# Sequence variants of a helical minibinder against a STAS/SEC14 domain

The target was a STAS/SEC14 domain-containing protein from Polyangium, of which the sequence shown may be a single domain.

Target sequence: MLPSPSGESHVVTRDPDLLIGHFIGHISVDDMQRILDIQRNFSAGKPGIFLLVNVERLENITPEARRLASEGAGERGAGVPILGVALVGARFHARILGAMVVRAARILHGGPPFDVRFFDTDAAALAWIDKLRSAS

Starting binder, the first template: GIEELKEIKEEMKKIFKKGMKNKKSSPKSYSIFLQEFFARIITFDAKMSASSDDDDDDDDDEAEKIFKEMIKELKKLIKAIEKKKS

Co-folded model of the target and the binder:
């Protein structure tokens, strides 16, 4: 169970409440299940967690892996409050469209259940998460 | 490819059109849609940026056109929602 080196997808936990995931290359359903299991175990017994999701080197997510992640958002996420999500390294169009889609959803339904924001770097995302943690 | 991007665009239009007509859409439905949308658009954009060596500008131009159409649709939607709420 050694942590993956920089060339493979990996998750780093940082106490008390921060989970940092780097999604790299092609994400299979087994990869996604492993990542989600780490998230679930880290979250157990906590009032909430922050996520930093780095997609700078992400190439593909299989339909099965994508579905597994989205089902967690609807059902399994109810037991683990997500306090904020920082998406790092999304390319130009995804960043613009993602921000606009989040804005539209907020206007229609008061937003997603947690803040979602896009950043160019892990450092900027961490700073934003620190700010959210201080405001609570 | 381009067909996947067109599908993403149509799914986006469908869920927001449904939300505009009535408030029956659940917050869960939007969360599921948002995660699927992010995953698909992020990976498509990454593929387009990485692979321009053997393909021509026609596919890049068509993808750019579809992105601009999606942005335009979202701008119209946001403006319409803000007008109704004011």
């Amino acid at each position: 169970m050694l942590p993956s080196p920089s060339g493979e997808s990996h998750v780093v936990t940082r106490d008390p409440d921060l989970l940092i995931g780097h999604f790299i290359g092609h994400i299979s359903v087994d990869d996604m299940q492993r990542i989600l299991d780490i998230q679930r175990n880290f979250s157990a017994g906590k009032p909430g967690i922050f996520l930093l999701v780095n997609v700078e080197r992400l190439e593909n997510i299989t339909p099965e892996a994508r579905r597994l992640a989205s089902e967690g958002a609807g059902e399994r996420g109810a037991g683990v409050p997500i306090l904020g999500v920082a998406l790092v390294g999304a390319r130009f169009h995804a960043r613009i469209l993602g921000a606009m889609v989040v804005r539209a959803a907020r206007i229609l339904h008061g937003g997603p259940p947690f803040d979602v924001r896009f950043f160019d770097t892990d450092a900027a995302a961490l700073a934003w998460i620190d700010k959210l943690r201080s405001a609570s | 490819g381009i067909e996947e991007l067109k599908e993403i665009k149509e799914e986006m239009k469908k869920i927001f059109k449904k939300g505009m007509k009535n408030k029956k859409s659940s917050p869960k439905s939007y969360s599921i849609f948002l995660q699927e949308f992010f995953a698909r658009i992020i990976t498509f954009d990454a593929k387009m940026s990485a692979s321009s060596d053997d393909d021509d500008d026609d596919d890049d131009d068509e993808a750019e056109k579809i992105f601009k159409e999606m942005i335009k649709e979202l701008k119209k939607l946001i403006k319409a929602i803000e007008k109704k709420k004011s």

Both the structures and the effects described here were computed, the effects being scored at the modelled binding interface; nothing was measured.

## 1. Substitutions at positions 36, 37, 67 and 74

The first variant carried E to D at position 36 and F to V at position 37, both in the binder's second helix, with F to L at position 67 and L to I at position 74 in the third. Predicted affinity was far lower, and the template was retained. In the template, E36 formed a salt bridge with target R66 and a hydrogen bond to S70. F37 lay against L97 and V101, F67 against H93 and L97, and L74 against M100 and V101. The variant could not be placed on the target with confidence, so its new contacts are unknown. Three of the four side chains became smaller, which may have thinned the nonpolar contact, but the shares of the individual edits cannot be separated.

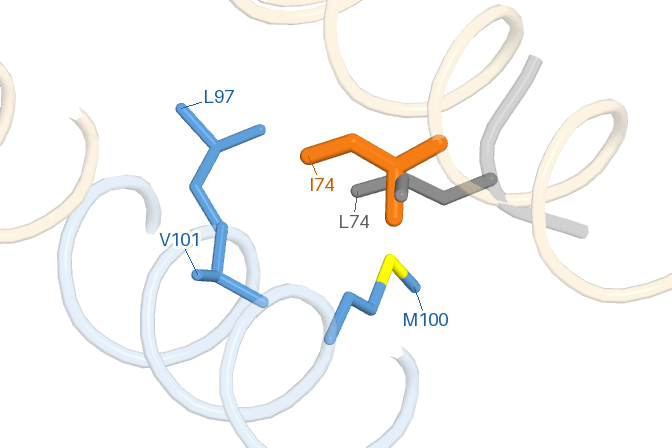
Close-up of L74I with target residues L97, M100 and V101; the old side chain is gray, the new one orange and the target blue. Dashes in these pictures mark polar contacts in a single prediction; the text counts only contacts that most of the models share.

## 2. Substitutions at positions 36, 48, 64 and 67

This variant combined E to L at position 36 and M to F at position 48 in helix 2 with E to D at position 64 and F to Y at position 67 in helix 3. The modelled interaction became much weaker, and the template stayed unchanged. E36 was again the residue paired with target R66 and S70, while E64 hydrogen-bonded to H93, F67 covered H93 and L97, and M48 only grazed H93. Once more the model gave no reliable placement. Leucine cannot pair with the positive charge of R66, a plausible contribution to the loss, although the four changes were made together.

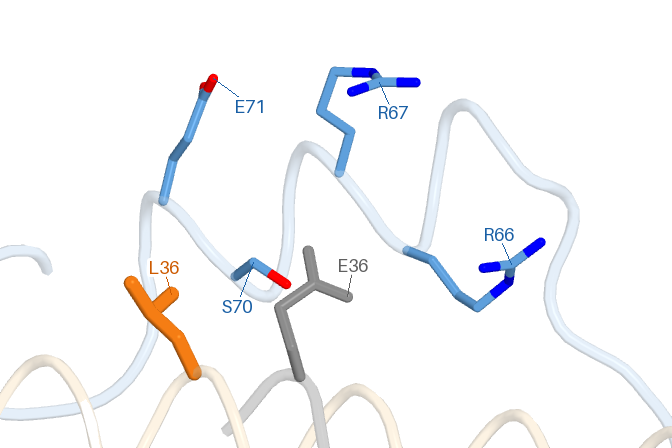
Close-up of E36L with target residues R66, R67, S70 and E71.

## 3. Substitutions at positions 23, 31, 50 and 71

Here K to S at position 23, in the loop after helix 1, was joined by S to A at position 31 and A to K at position 50 in helix 2, and by I to V at position 71 in helix 3. Together they were computed to be favorable, and all four passed into the template. K50 gained a salt bridge with target E59, where A50 had made no steady contact; this pairing of opposite charges may have helped. A31 settled against A73. V71, the smaller side chain, kept M100 but gave up I96 and L97. Position 23 touched nothing steadily before or after. Elsewhere, binder I32 gained S70 and F33 gained V101.

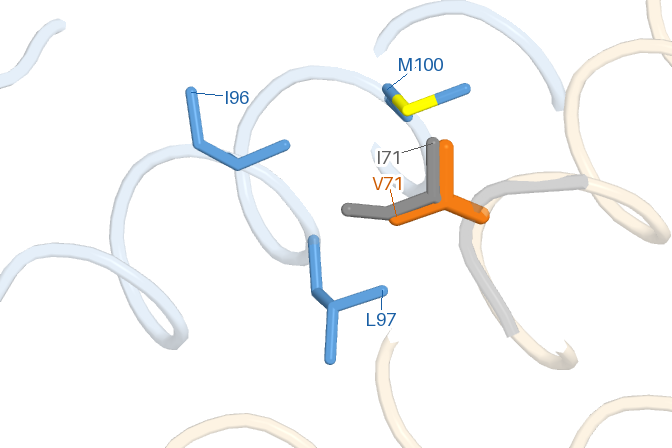
Close-up of I71V with target residues I96, L97 and M100.

## 4. Substitutions at positions 9 and 67

The next variant paired K to R at position 9 in helix 1 with F to Y at position 67 in helix 3. Predicted affinity was higher, and both substitutions were carried forward. The contacts offer little explanation. R9, like K9, had no steady partner on the target, and Y67 rested on the same two residues as F67 had, H93 and L97. Binder F38 gained V116 while I32 lost S70. An aromatic ring was evidently kept at position 67, but the source of the improvement remains open.

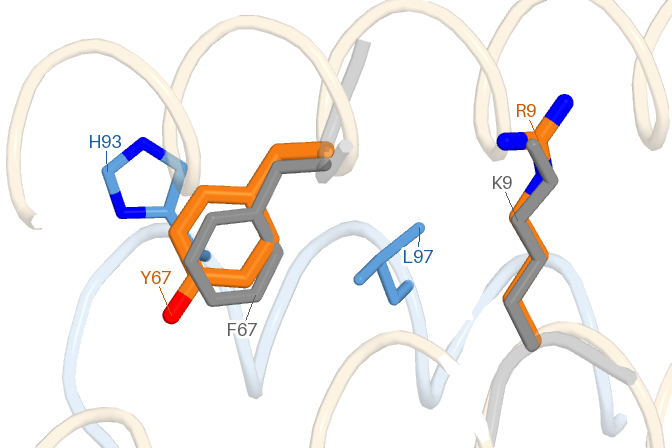
Close-up of F67Y and K9R with target residues H93 and L97.

## 5. Substitutions at positions 40 and 67

R to Q at position 40, in helix 2, was tested together with Y to S at position 67. The modelled interaction was weaker than the template's, and neither change was kept. R40 had sat near target R66, a residue of like charge; Q40 removed that clash of charges and formed a hydrogen bond to R66. S67, by contrast, lost L97 and scarcely reached H93. The loss of the large aromatic side chain may therefore have outweighed the gain at position 40, though the pair was not separated. Contacts also shifted elsewhere: binder S29 and Y30 gained partners around H109, P113 and F114, while M12 and F16 lost theirs at V101 and A105.

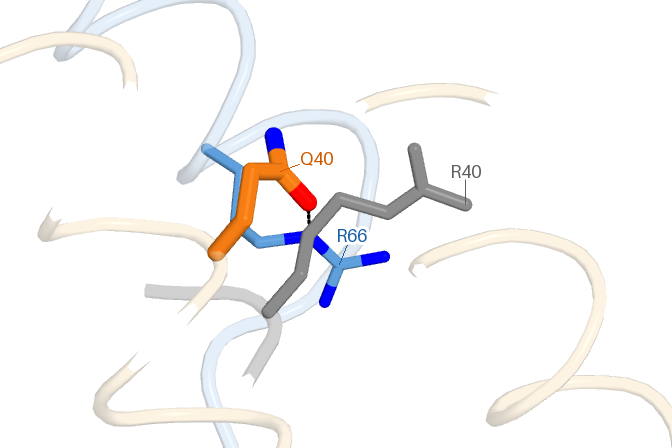
Close-up of R40Q with target residue R66.

## 6. Substitutions at positions 25, 37, 52 and 53

This variant held S to G at position 25 in the first loop, with F to M at position 37, S to E at position 52 and D to K at position 53 in helix 2. The set was computed to be favorable and entered the template whole. M37 retained V101 but not L97, so a long, flexible nonpolar side chain still served there. G25 made less of H109 than S25 had, E52 came only marginally near H93, and K53 remained without a partner. The clearer gains lay at unchanged binder residues: E11 formed a salt bridge with R66, S26 a backbone-to-backbone hydrogen bond with H109, and S29 a hydrogen bond to H109. These may account for the improvement, but cannot be assigned to any one edit.

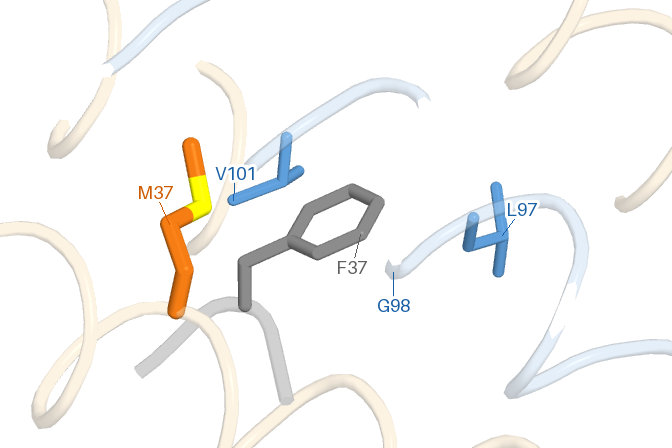
Close-up of F37M with target residues L97, G98 and V101.

## 7. Substitutions at positions 17, 45, 47 and 48

K to R at position 17 in helix 1 was combined with D to E at position 45, K to L at position 47 and M to I at position 48, all in helix 2. Predicted affinity was essentially unchanged, and the template was left as it was. E45 preserved the side-chain hydrogen bonds to the target backbone at R91, H93 and A94, and added F92. L47 lost the hydrogen bond to N60 but stayed against that residue, and I48 still covered H93. Position 17 had no steady contact in either form. The retained acid at position 45 is consistent with the neutral result, as it could still accept hydrogen bonds.

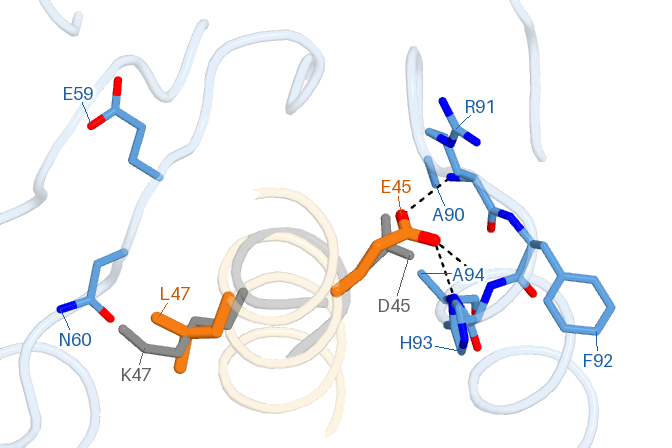
Close-up of D45E and K47L with target residues E59, N60, A90, R91, F92, H93 and A94.

## 8. Substitutions at positions 35 and 39

Two neighbouring sites in helix 2 were altered, Q to L at position 35 and A to I at position 39. The result was strongly unfavorable by computation, and the template was retained. Q35 had hydrogen-bonded to the backbone of target A69 and rested on A73; L35 could not form that bond and met S70 instead. The larger I39 pressed on R66, A69 and S70, where A39 had made only slight contact. The whole binder shifted on the target, losing the E11 salt bridge with R66 and the S26 hydrogen bond with H109. Added bulk at position 39 may have forced the shift, but the loss of the polar group at position 35 is an equally possible cause.

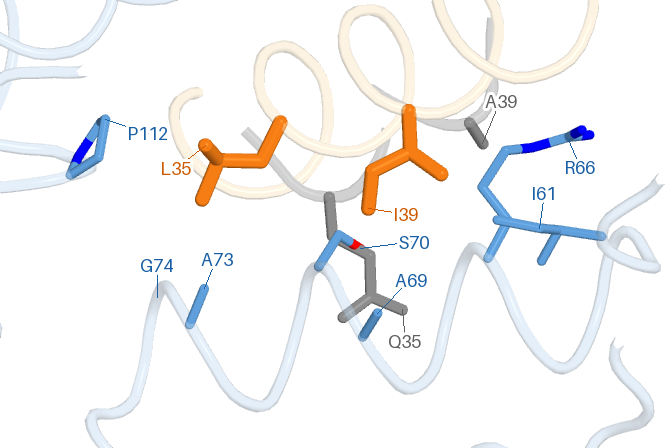
Close-up of Q35L and A39I, with the old binder laid onto the new pose and target residues I61, R66, A69, S70, A73, G74 and P112.

## 9. Substitutions at positions 11, 44, 64 and 78

E to Q at position 11 in helix 1, F to A at position 44 in helix 2, and E to L at position 64 and I to L at position 78 in helix 3 made up this variant. Predicted affinity fell sharply, and none of the four was kept. In the template, E11 was bridged to target R66, F44 covered L97, E64 hydrogen-bonded to H93, and I78 lay among M100, R103 and A104. No trustworthy placement was obtained for the variant. Q11 lacks the charge needed for a salt bridge, which may have contributed, but the set does not identify the decisive edit.

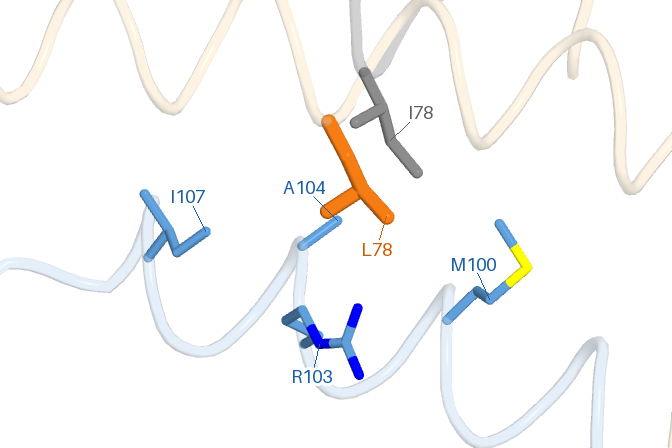
Close-up of I78L with target residues M100, R103, A104 and I107.

## 10. Substitutions at positions 25, 46, 78 and 81

The changes here were G to A at position 25 in the loop, A to P at position 46 in helix 2, and I to R at position 78 and I to V at position 81 in helix 3. The modelled interaction was drastically weakened, and the template did not change. A46 had sat against target L58 and E59, I78 against M100, R103 and A104, and I81 against A104, I107 and L108; G25 had contributed little. The model could not settle on a binding arrangement. Proline commonly disrupts a helix when placed within it, so P46 is a reasonable suspect, though not an isolated one.

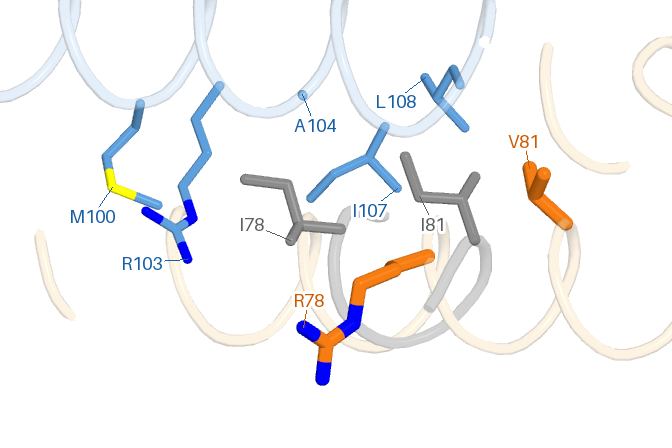
Close-up of I81V and I78R with target residues M100, R103, A104, I107 and L108.

## 11. Substitutions at positions 30, 35, 36 and 49

Four helix 2 residues changed: Y to F at position 30, Q to E at position 35, E to W at position 36 and S to I at position 49. This combination was computed to be highly unfavorable, and the template stood. F30 kept most of its nonpolar surroundings but lost P112 and the hydrogen bond to the backbone of target F114. E35 exchanged its bond to the A69 backbone for a salt bridge with R76. W36 still bonded to S70, now at the backbone, while I49 touched R91 without the former hydrogen bond. The loss of polar groups at positions 30 and 49 may have cost more than the new salt bridge returned.

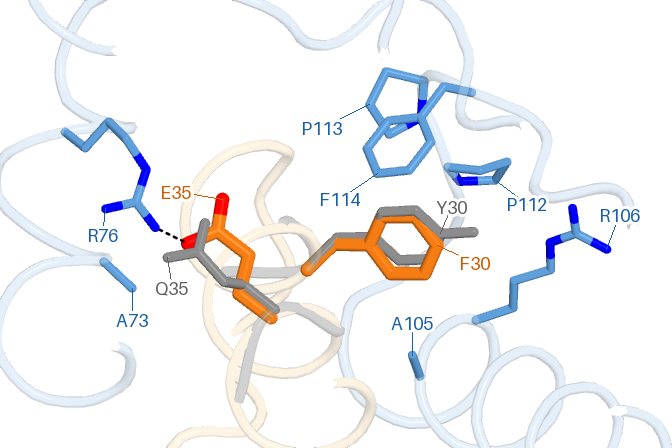
Close-up of Y30F and Q35E with target residues A73, R76, A105, R106, P112, P113 and F114.

## 12. Substitutions at positions 19 and 28

G to A at position 19 in helix 1 and K to A at position 28 in helix 2 were introduced together. No appreciable change in predicted affinity resulted, and the template was kept. Both sites were marginal. A19 stayed at the fringe of target L108 and H109, as G19 had, and position 28 moved from slight contact with G74 to slight contact with A78. With so little contact to lose, a neutral outcome is unsurprising.

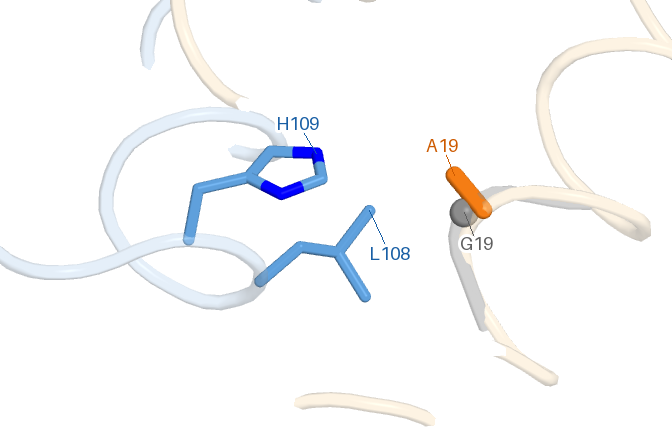
Close-up of G19A with target residues L108 and H109.

## 13. Substitutions at positions 16, 19, 41 and 82

This variant contained F to Y at position 16 and G to S at position 19 in helix 1, I to S at position 41 in helix 2, and E to S at position 82 in helix 3. Predicted affinity was far lower, and the template remained in place. F16 had covered target A104, I41 had filled a nonpolar area formed by A94, L97 and V101, and E82 had formed a salt bridge with R103 while touching I107. The variant yielded no dependable placement. The small, polar S41 is poorly matched to that nonpolar area and may have mattered, but its effect was not tested alone.

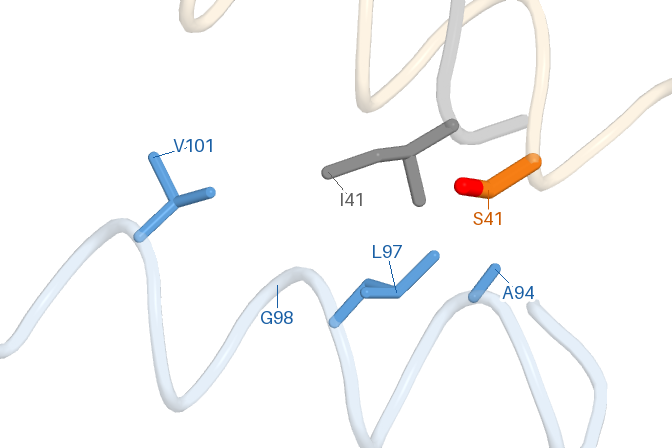
Close-up of I41S with target residues A94, L97, G98 and V101.

## 14. Substitutions at positions 11, 16, 64 and 67

E to W at position 11 and F to E at position 16, in helix 1, accompanied E to M at position 64 and Y to I at position 67, in helix 3. The modelled interaction was much weaker, and no edit was adopted. W11 found no steady partner, so the salt bridge with target R66 disappeared. E16 lost A104 and only skirted L108. M64 replaced the hydrogen bond to H93 with contacts to F92, H93 and I96, while I67 kept every Y67 contact except F92. Substituting a charge for an aromatic ring beside nonpolar residues at position 16 may have been costly, though the edits were not separated.

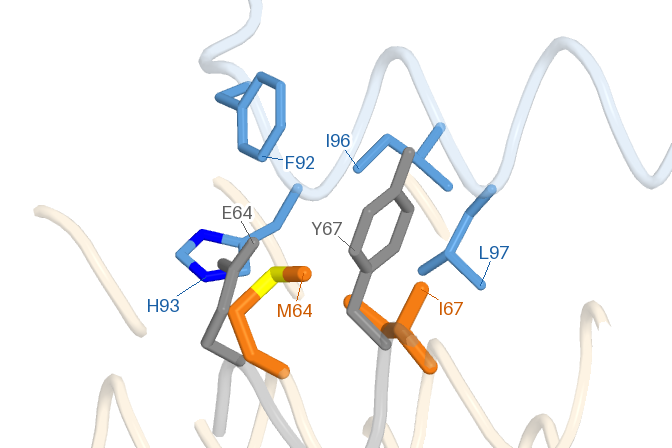
Close-up of Y67I and E64M, with the old binder laid onto the new pose and target residues F92, H93, I96 and L97.

## 15. Substitutions at positions 24, 35, 39 and 67

The variant combined K to R at position 24 in the loop, Q to N at position 35 and A to S at position 39 in helix 2, and Y to F at position 67 in helix 3. Its predicted affinity matched the template's closely, and the template was not replaced. N35 preserved both the hydrogen bond to the A69 backbone and the contact with A73. S39, still small, kept the same slight contacts, and F67 held all four target neighbours of Y67: F92, H93, I96 and L97. The preserved character of these side chains probably explains the neutral result, despite the loss of the S26 hydrogen bond with H109.

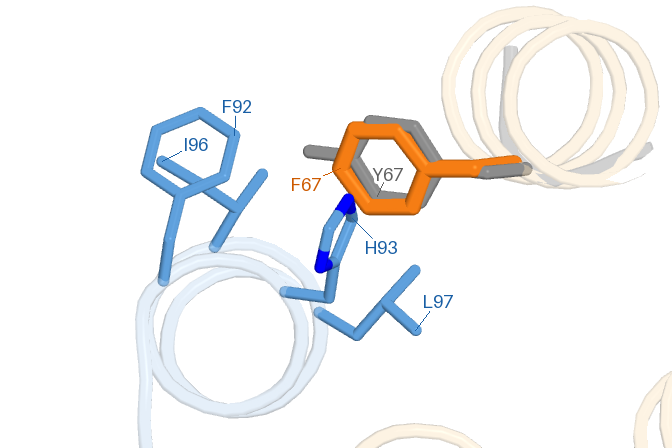
Close-up of Y67F with target residues F92, H93, I96 and L97.

## 16. Substitutions at positions 30, 33, 38 and 49

Helix 2 received Y to V at position 30, F to W at position 33, F to L at position 38 and S to T at position 49. The set was computed to be unfavorable, and the template was retained. V30 kept only target H109 and P113 and lost the bond to the F114 backbone. W33 gave up L108 and H109 for V101, while L38 retained only V116 of five former neighbours. T49 touched R91 without hydrogen-bonding to it. The smaller side chains at positions 30 and 38 plausibly left nonpolar surface uncovered, but the contributions remain combined.

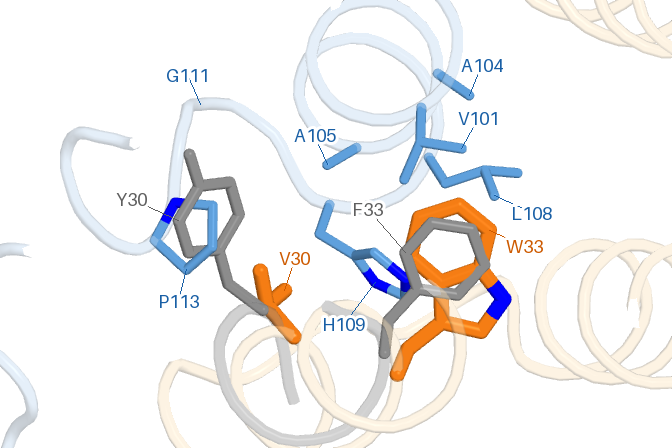
Close-up of Y30V and F33W with target residues V101, A104, A105, L108, H109, G111 and P113.

## 17. Substitutions at positions 34, 40, 46 and 81

L to M at position 34, R to Y at position 40 and A to R at position 46, in helix 2, were joined by I to A at position 81 in helix 3. Predicted affinity dropped by a wide margin, and the template was unaltered. M34 exchanged target V101 for V116 but otherwise kept its surroundings. Y40 lost the hydrogen bonds to S70 and the R66 backbone, and the E11 salt bridge with R66 also vanished. R46 gained bonds to the backbone of E56 and G89, yet A81 barely reached I107 and L108. The lost bulk at position 81 may have contributed, without being shown to dominate.

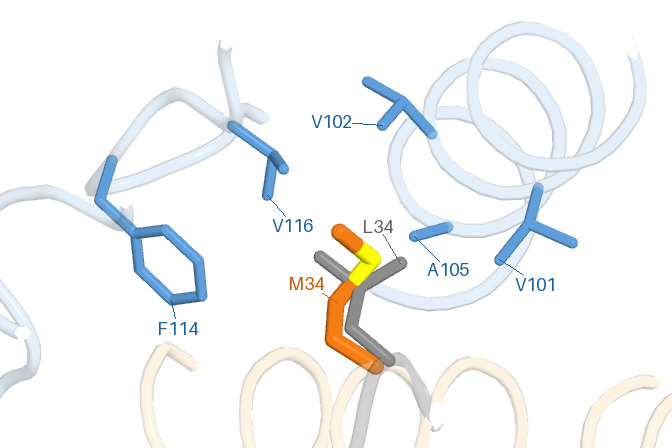
Close-up of L34M with target residues V101, V102, A105, F114 and V116.

## The final design

The best design overall was the template established by the sixth variant, with ten substitutions relative to the start: K9R, K23S, S25G, S31A, F37M, A50K, S52E, D53K, F67Y and I71V. Its predicted affinity was far higher than that of the starting binder.

Final binder: GIEELKEIREEMKKIFKKGMKNSKGSPKSYAIFLQEMFARIITFDAKMSKSEKDDDDDDDDEAEKIYKEMVKELKKLIKAIEKKKS

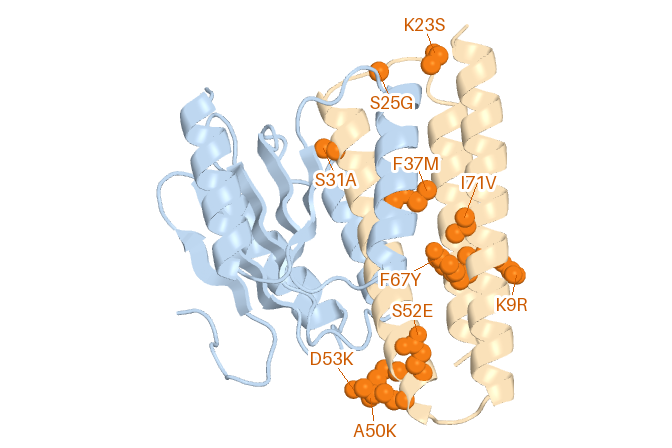
The whole final complex, with the target pale blue, the binder pale orange and the side chains that differ from the start shown as orange spheres.

## What this target wants from a binder

The predictions favor a binder whose second helix carries most of the interface and whose third helix extends the nonpolar contact. Large nonpolar side chains suit positions 33, 34, 38 and 41, facing target residues such as L97, V101, V102 and A105, and positions 78 and 81, near A104 and I107. Position 37 accepted methionine. Position 67 favors an aromatic: tyrosine and phenylalanine scored alike in the later template, whereas serine and isoleucine appeared only in weaker sets.

Polar groups matter at the edges. Tyrosine at position 30 combines nonpolar contact with a hydrogen bond, and glutamine or asparagine at position 35 can reach the A69 backbone. An acid at position 45 serves the backbone around H93. Glutamates at positions 11 and 82 complement R66 and R103, and glutamate at position 36 bonds to S70; every replacement at these three sites came in a set with much lower predicted affinity.

The predictions advise against bulk at position 39, proline at position 46 and charge at positions 16 or 78, although each was tested only alongside other changes. Positions 19 and 28 tolerated alanine, and position 47 tolerated leucine, which leaves them freer for other design needs.